The starting design was a nanobody of 118 residues, modelled against a ribosomal L25p family protein from Actinomycetaceae. All structures and binding effects described here came from computation, not from experiment.

Target sequence: MADVIRLEATVRTDFGKGFARRSRMAGKVPAVVYGPNLAPVHVELPGHEVFMIVKNNRQATLSIAFDGKEQLAVIKDVQRHPVRRDILHVDLVAVEG

Starting design: EVQLQASGGGLVQPGGSLRLSCAASGITSPIHLTSWYRQAPGKQREVVATIAGNGITNYQDSVEGRFTISRDMAKNTVYLQMNSLKPEDTAVYFCNAIIDPLSAENYWGQGTQVTVSS

Predicted complex (target, then binder):
Amino acid sequence: MADVIRLEATVRTDFGKGFARRSRMAGKVPAVVYGPNLAPVHVELPGHEVFMIVKNNRQATLSIAFDGKEQLAVIKDVQRHPVRRDILHVDLVAVEG
Amino acid sequence: EVQLQASGGGLVQPGGSLRLSCAASGITSPIHLTSWYRQAPGKQREVVATIAGNGITNYQDSVEGRFTISRDMAKNTVYLQMNSLKPEDTAVYFCNAIIDPLSAENYWGQGTQVTVSS
Repeated sequence: MADVIRLEATVRTDFGKGFARRSRMAGKVPAVVYGPNLAPVHVELPGHEVFMIVKNNRQATLSIAFDGKEQLAVIKDVQRHPVRRDILHVDLVAVEG
Repeated sequence: EVQLQASGGGLVQPGGSLRLSCAASGITSPIHLTSWYRQAPGKQREVVATIAGNGITNYQDSVEGRFTISRDMAKNTVYLQMNSLKPEDTAVYFCNAIIDPLSAENYWGQGTQVTVSS
């Protein structure tokens, strides 16, 4: 069984383009987690770890830890700045382990 | 101003079908994620189906195979086709949309009542 990469996440409570930009400036990447039986949840992920996963191991199964629970997910879409190419946001889709 | 208009609810007999619509107006970009929720009397609101801008769909286990979520990108409208309806599907149905994933602001339509009863 392939190793699962654990990411510590914080549920987003502040929304808007200004908050998203501020989060990225603080080294976080906004993401949304959704899937079967799972209402969409907006979280912040550690930006450096997300960058390394996208670069080196994009197909990895991730364990997203938030609110005292863990959700297995995979990266399904990455939103990037059209010129600079830095990661702006990530879509994560829930999977079964 | 972004607005969602949910419609299509009604009274049907068990085994019947309904199609719900969620039309978005006031948007300048494709919807990133649309979700249908439902809330039955005395219960918490629960997600029923989602469709992402990239076409990925997801369903609650209890409706998979009976409900189909789809979209018309030209009309900025998302549909929920509900077949083989059961009394336990009785609820107020709400649509929710996230337009810009960066802002993560979400928008709700007004609820539309679905009642499955003889």

Residues are numbered sequentially along each chain, not by an antibody scheme. The binder's CDR3 lay across a target loop and the neighbouring strands. Its D100 formed a salt bridge with target K17, the backbones of its L102 and S103 hydrogen-bonded to target R12 and G16, and its nonpolar residues met target F15, H42, L88 and H89.

In CDR1, H32 hydrogen-bonded to target D91, and L33 rested on target Y34 and P40. CDR2 touched target Y34, G35, P36 and K76, while framework residues Y37, V47 and D61 covered the target loop from N37 to A39.

Each mutant was built on and compared with the best design so far, called the template.

## Mutant 1: N58L

N58, in the binder's CDR2, lay against target G35 and P36. With leucine there, the mutant came out ahead in the prediction and became the template.

L58 kept those neighbours and also reached target Y34 and V93, so a nonpolar side chain probably suited this hydrophobic patch better than an amide. Binder Q60 gained a hydrogen bond to target P36, backbone to backbone, while binder A52 and D61 eased away from target Y34 and N37, respectively.

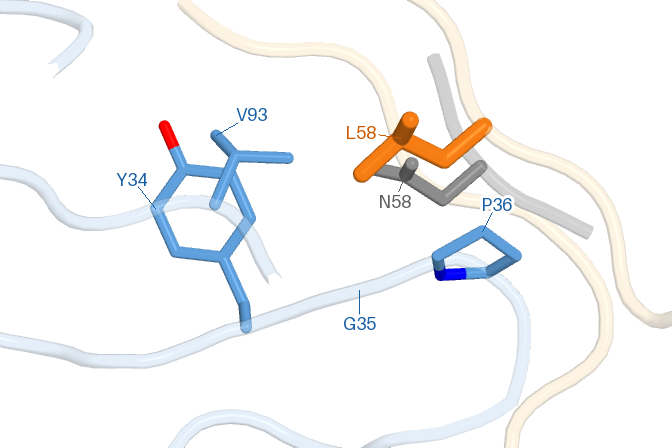
N58L, with the old side chain in gray, the new one in orange, and target Y34, G35, P36 and V93 in blue. These views use one predicted model apiece and draw its polar contacts as dashes; the text follows the consensus of the predictions, so the two can differ.

## Mutant 2: P101Q

Glutamine replaced the CDR3 proline that rested on target H89. This was predicted to be very harmful, and the template kept P101.

Q101 still touched H89 and added a hydrogen bond to target Q79, so the contacts did not explain the loss. Proline restricts the backbone, and it may have held the loop in a shape worth more than the extra bond.

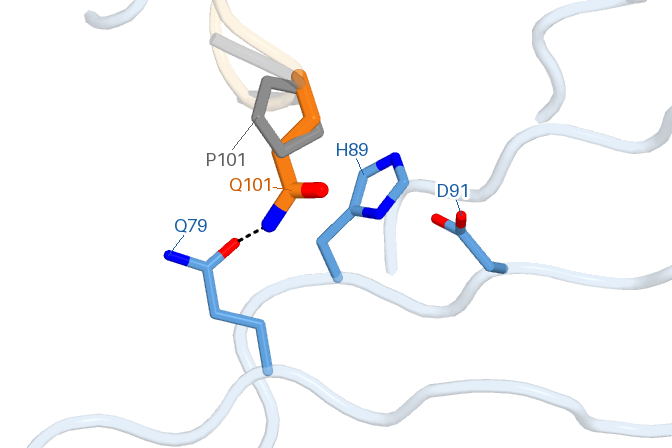
P101Q beside target Q79, H89 and D91.

## Mutant 3: I56D

Binder I56, which leaned on target K76, was exchanged for aspartate. The mutant was expected to be a weaker binder and was set aside.

D56 stayed against K76 and formed a salt bridge with it. Such a bridge may not repay the cost of stripping water from both charges, whereas isoleucine can cover the hydrocarbon stem of a lysine at little cost.

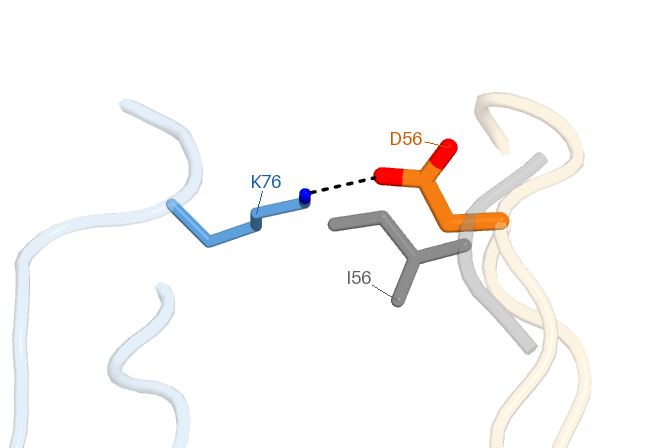
I56D next to target K76.

## Mutant 4: A52L

In the template, A52 of CDR2 only grazed target Y34. Enlarging it to leucine left the mutant behind in the prediction, so alanine stayed.

L52 made fuller contact with Y34, and binder P101 and L102 gained contacts with target R12 and A20. However, binder L58 lost target V93, and binder D100 lost its salt bridge to target K17. The added bulk may have shifted how the whole nanobody sat.

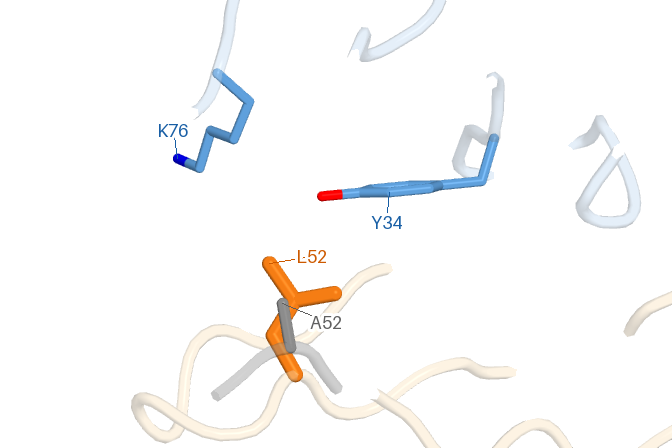
A52L with target Y34 and K76.

## Mutant 5: I56L

Leucine took the place of binder I56, the neighbour of target K76. The replacement was predicted to be harmless but brought no gain, and it was not carried forward.

L56 lay against the same lysine. Taken with I56D, this suggested that nonpolar character mattered more here than exact branching.

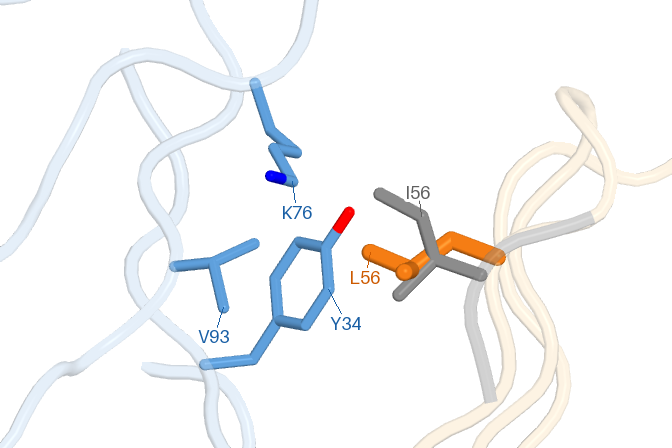
I56L among target Y34, K76 and V93.

## Mutant 6: L102I

L102 in CDR3 touched target L88 and H89, and its backbone hydrogen-bonded to target R12. The isoleucine mutant was expected to be a stronger binder, and it became the template, now carrying N58L and L102I.

I102 had the same partners, while binder L33 lost touch with target P40. The contacts gave no clear reason for the gain, though branching nearer the backbone might have steadied the loop in this setting.

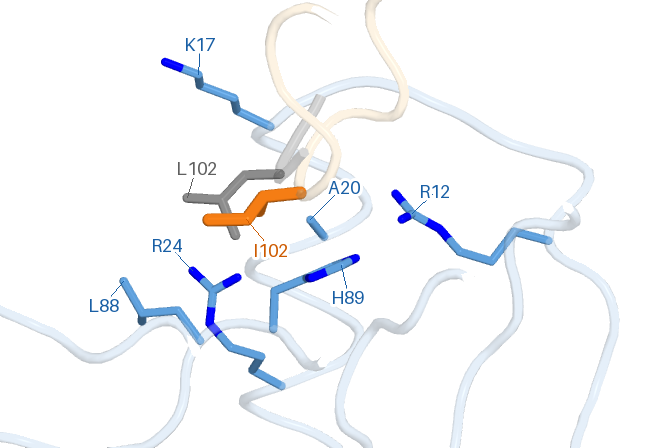
L102I with target R12, K17, A20, R24, L88 and H89.

## Mutant 7: S103T

Binder S103 lay against target G16 and K17, sharing a main-chain hydrogen bond with G16. Threonine, which adds a methyl group, was predicted to be harmful, and the template was unchanged.

T103 preserved these interactions, and binder L33 regained target P40. Nothing in the contacts accounted for the setback.

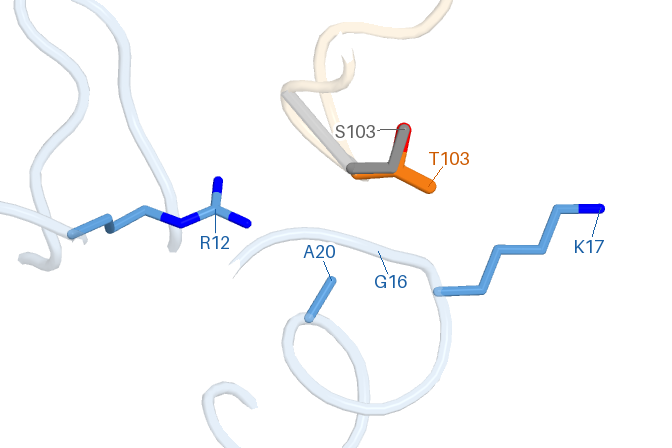
S103T near target R12, G16, K17 and A20.

## Mutant 8: D100Y

Tyrosine replaced binder D100, the salt-bridge partner of target K17. The mutant came out behind in the prediction and was dropped.

Y100 found no lasting partner on the target, although binder A52 settled back against target Y34. Losing the charge pair was the likely cost. Unlike at position 56, an acid appeared useful here.

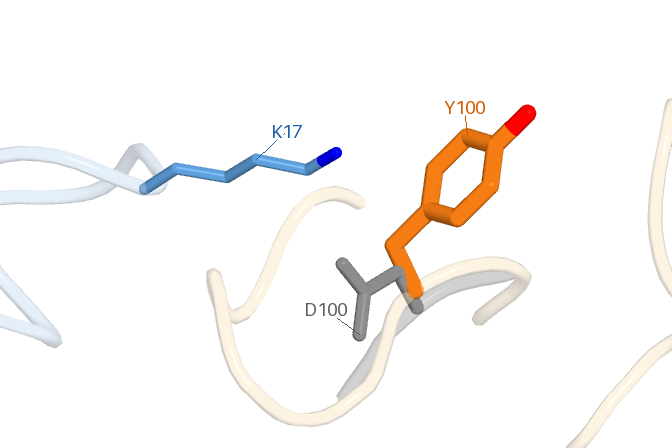
D100Y and target K17.

## Mutant 9: L33D

L33 in CDR1 rested on target Y34. With aspartate in its place, the design was expected to be a much weaker binder, and leucine was retained.

The mutant could not be placed reliably on the target, so its contacts were unknown. A short, charged side chain was plausibly a poor substitute for a hydrophobic one beside an aromatic ring.

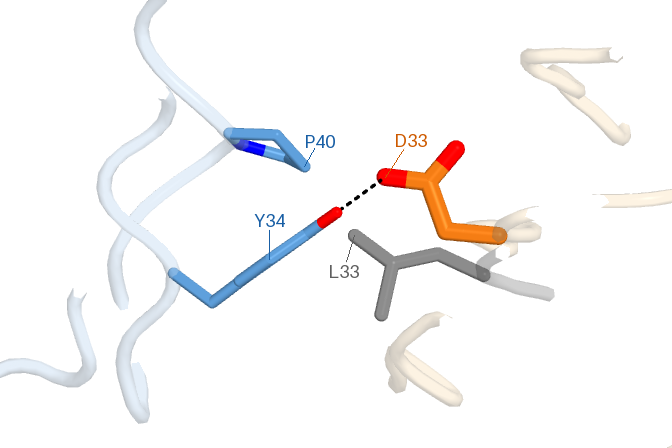
The site of L33D, with target Y34 and P40.

## Mutant 10: G53K, S103T and A104G

Three binder replacements came together. G53 in CDR2 had no stable contact with the target, S103 met target G16 and K17, and A104 touched target F15 and H42. The combination was predicted to be helpful, and all three entered the template.

K53 also lacked a steady partner, and G104 only brushed target R12, F15 and H42. T103 kept the serine's contacts and added a backbone hydrogen bond to R12. Binder H32 and S35 gained contacts with target Q79 and P40, respectively. Since S103T alone had been unfavorable, the flexible glycine may have helped the loop accommodate threonine, but no single replacement could be credited.

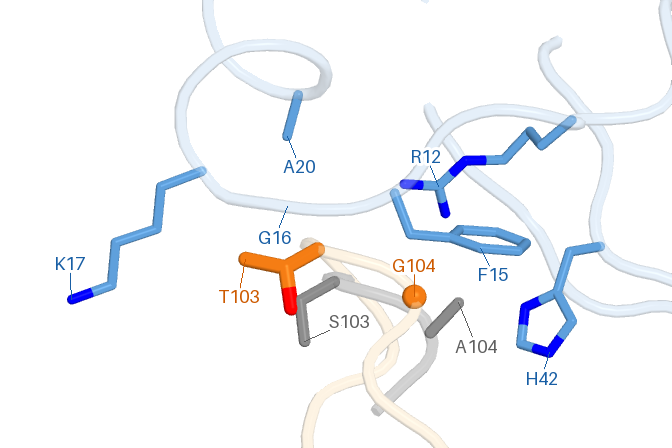
S103T and A104G with target R12, F15, G16, K17, A20 and H42.

## Mutant 11: S35N

Binder S35, now touching target P40, was changed to asparagine. The mutant came out level in the prediction, so the template kept serine.

N35 still met P40. Binder L33, I98 and I102 gained contacts with target V32, P40 and H89, respectively, while binder V47 lost target N37 and binder T103 lost its bond to target R12. These shifts may have cancelled out.

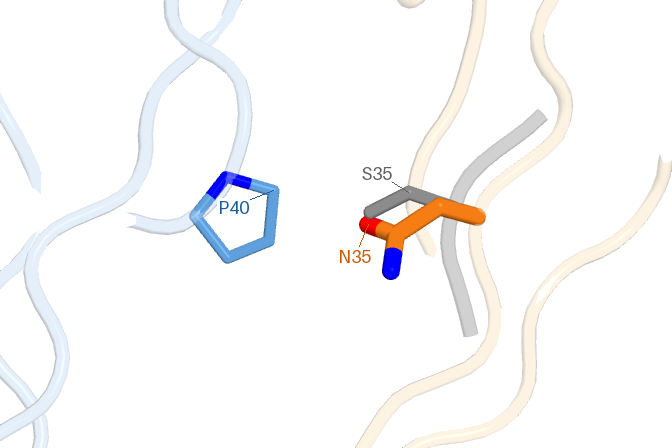
S35N beside target P40.

## Mutant 12: H32Q, L33W and P101I

In the template, binder H32 touched target Q79 and hydrogen-bonded to target D91, and binder L33 lay on target Y34 and P40. Binder P101 met target H89, with its backbone bonded to target R12. Replacing all three was predicted to be severely harmful, and none was kept.

No trustworthy arrangement of the complex emerged. A disturbed hydrogen bond, an oversized tryptophan or a loosened CDR3 could each have contributed. P101Q suggested that losing the proline might have been enough.

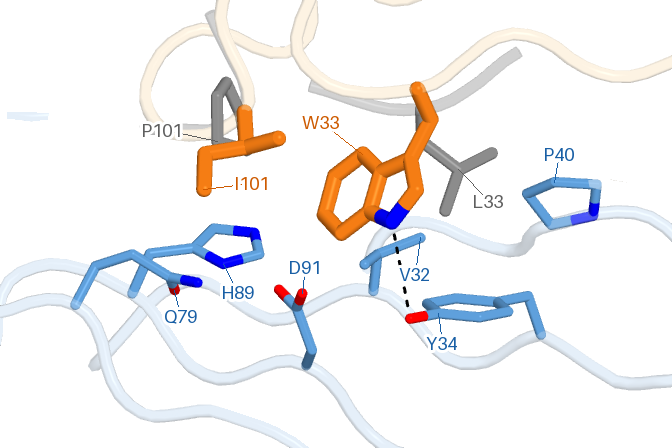
The sites of P101I and L33W, with target V32, Y34, P40, Q79, H89 and D91.

## Mutant 13: I102L

Binder I102, which touched target L88 and bonded through its backbone to target R12, was returned to leucine. The reversal was predicted to be harmless, with no advantage, and isoleucine stayed.

L102 kept both partners and also reached target F19, P30 and H89, and binder I98 gained target P40. Binder S35 lost P40, however, and binder T103 lost target R12 and K17. The earlier advantage of isoleucine apparently depended on the surrounding sequence, which had since changed.

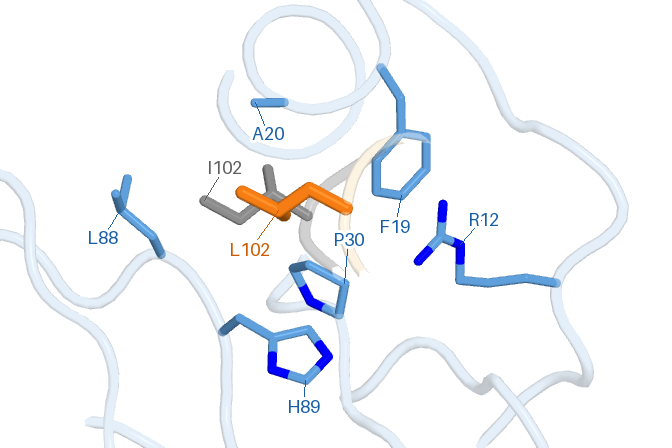
I102L among target R12, F19, A20, P30, L88 and H89.

## Mutant 14: P101Y

Tyrosine replaced binder P101, which sat against target H89 and made a backbone hydrogen bond to target R12. The prediction put this mutant far behind, and it was discarded.

Y101 touched target Q79 and H89 but lacked the bond to R12, and binder S35 lost target P40. An aromatic ring seemingly could not make up for proline's hold on the loop.

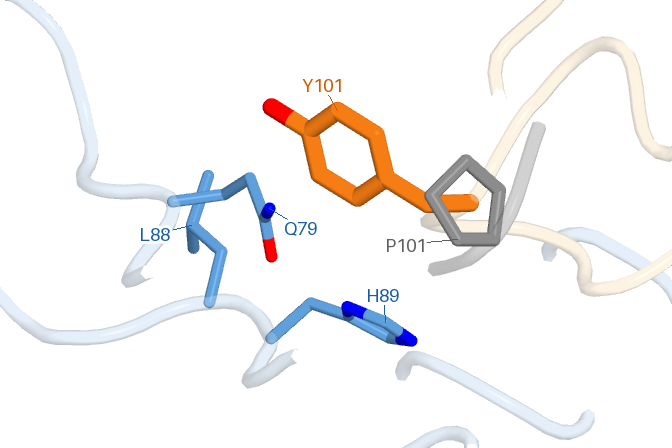
P101Y with target Q79, L88 and H89.

## Mutant 15: P101L

The same proline, with its links to target H89 and R12, was changed to leucine. A much weaker binder was expected, and P101 remained.

L101 kept both links and added target V32, and binder I102 gained H89. Binder H32, S35 and T103 lost contacts with target Q79, P40 and R12, respectively. Polar, aromatic and aliphatic replacements had all fared badly, which pointed to proline's ring and backbone geometry as the likely requirement.

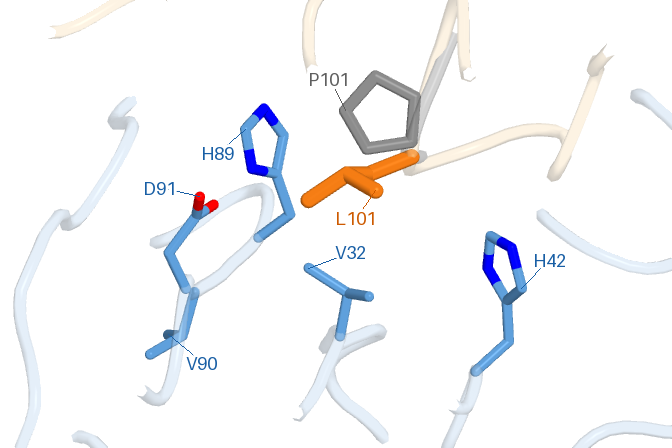
P101L near target V32, H42, H89, V90 and D91.

## Mutant 16: T103I

Binder T103 lay against target G16 and K17, with backbone hydrogen bonds to target R12 and G16. Isoleucine left predicted binding about the same and was not adopted.

I103 kept all but the bond to R12, while binder S35 lost target P40. The hydroxyl group therefore seemed dispensable in this template, consistent with a position that bonded through its main chain.

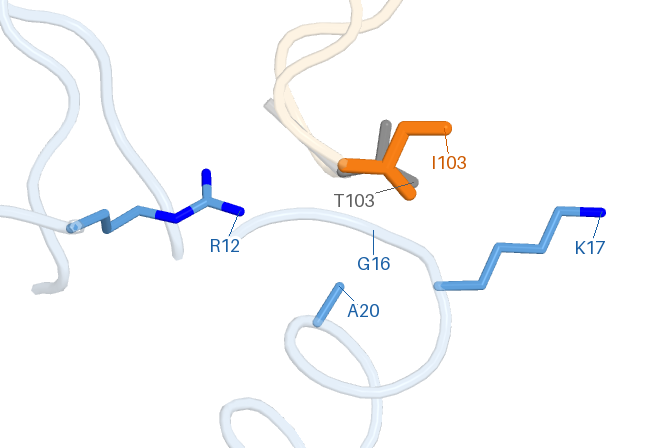
T103I with target R12, G16, K17 and A20.

## Mutant 17: L58R

Arginine replaced binder L58, which covered target Y34, G35, P36 and V93. This replacement was predicted to be harmful, so leucine was kept.

R58 still reached G35, P36 and V93 but lost Y34, and binder V47 lost target N37. Like the original asparagine, arginine probably matched this hydrophobic patch less well than leucine.

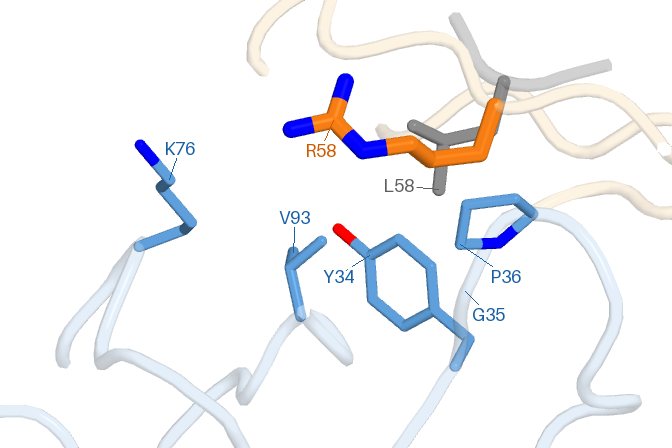
L58R beside target Y34, G35, P36, K76 and V93.

## Mutant 18: L58V

Binder L58, on that same patch of target Y34, G35, P36 and V93, was shortened to valine. The mutant came out neither ahead nor behind in the prediction, and the template stood.

V58 lost V93 but held the rest, and binder T103 lost its bond to target R12. Leucine and valine both touched Y34, whereas asparagine and arginine did not, so nonpolar contact with the tyrosine probably mattered more than reaching V93.

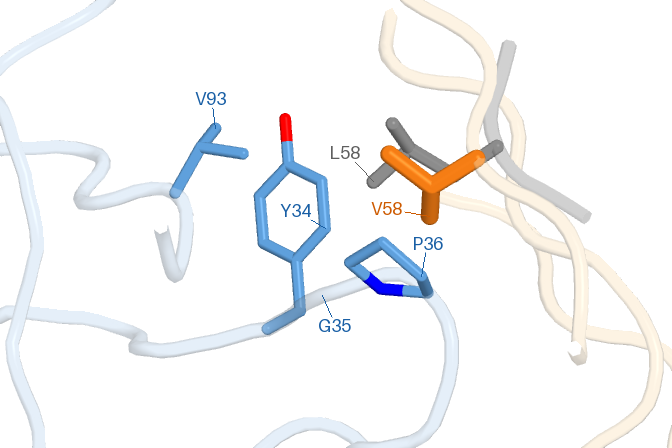
L58V with target Y34, G35, P36 and V93.

## The final design

The best design was mutant 10, carrying G53K, N58L, L102I, S103T and A104G. It was expected to be a much stronger binder than the starting design, and its interface was modelled with confidence.

Final design: EVQLQASGGGLVQPGGSLRLSCAASGITSPIHLTSWYRQAPGKQREVVATIAKNGITLYQDSVEGRFTISRDMAKNTVYLQMNSLKPEDTAVYFCNAIIDPITGENYWGQGTQVTVSS

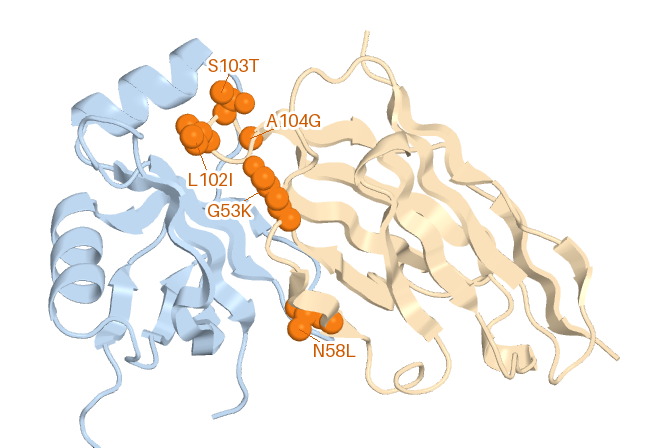
The whole final complex, with the target in pale blue, the binder in pale orange, and side chains that differ from the start as orange spheres.

## What this target wanted from a binder

The predictions favored nonpolar cover around target Y34, supplied by leucine at binder position 33 and leucine or valine at 58. Nearby, they preferred alanine to leucine at 52, and isoleucine or leucine at 56 against target K76. Binder H32 bonded to target D91 and the framework lay along target P36 to A39, although neither was tested in isolation.

In CDR3, the clearest preference was for proline at 101, and aspartate was favored at 100, where it could pair with target K17. Binder positions 101 to 103 offered their backbone to target R12 and G16, so loop shape seemed central. In the final setting, 102 accepted isoleucine or leucine and 103 accepted threonine or isoleucine. K53, T103 and G104 were supported only as a group.

The predictions argued most strongly against replacing binder P101 or putting aspartate at 33, and also against aspartate at 56, asparagine or arginine at 58, and extra bulk at 52. A new hydrogen bond or salt bridge did not improve predicted binding when it came at the expense of the proline or a well-placed nonpolar side chain.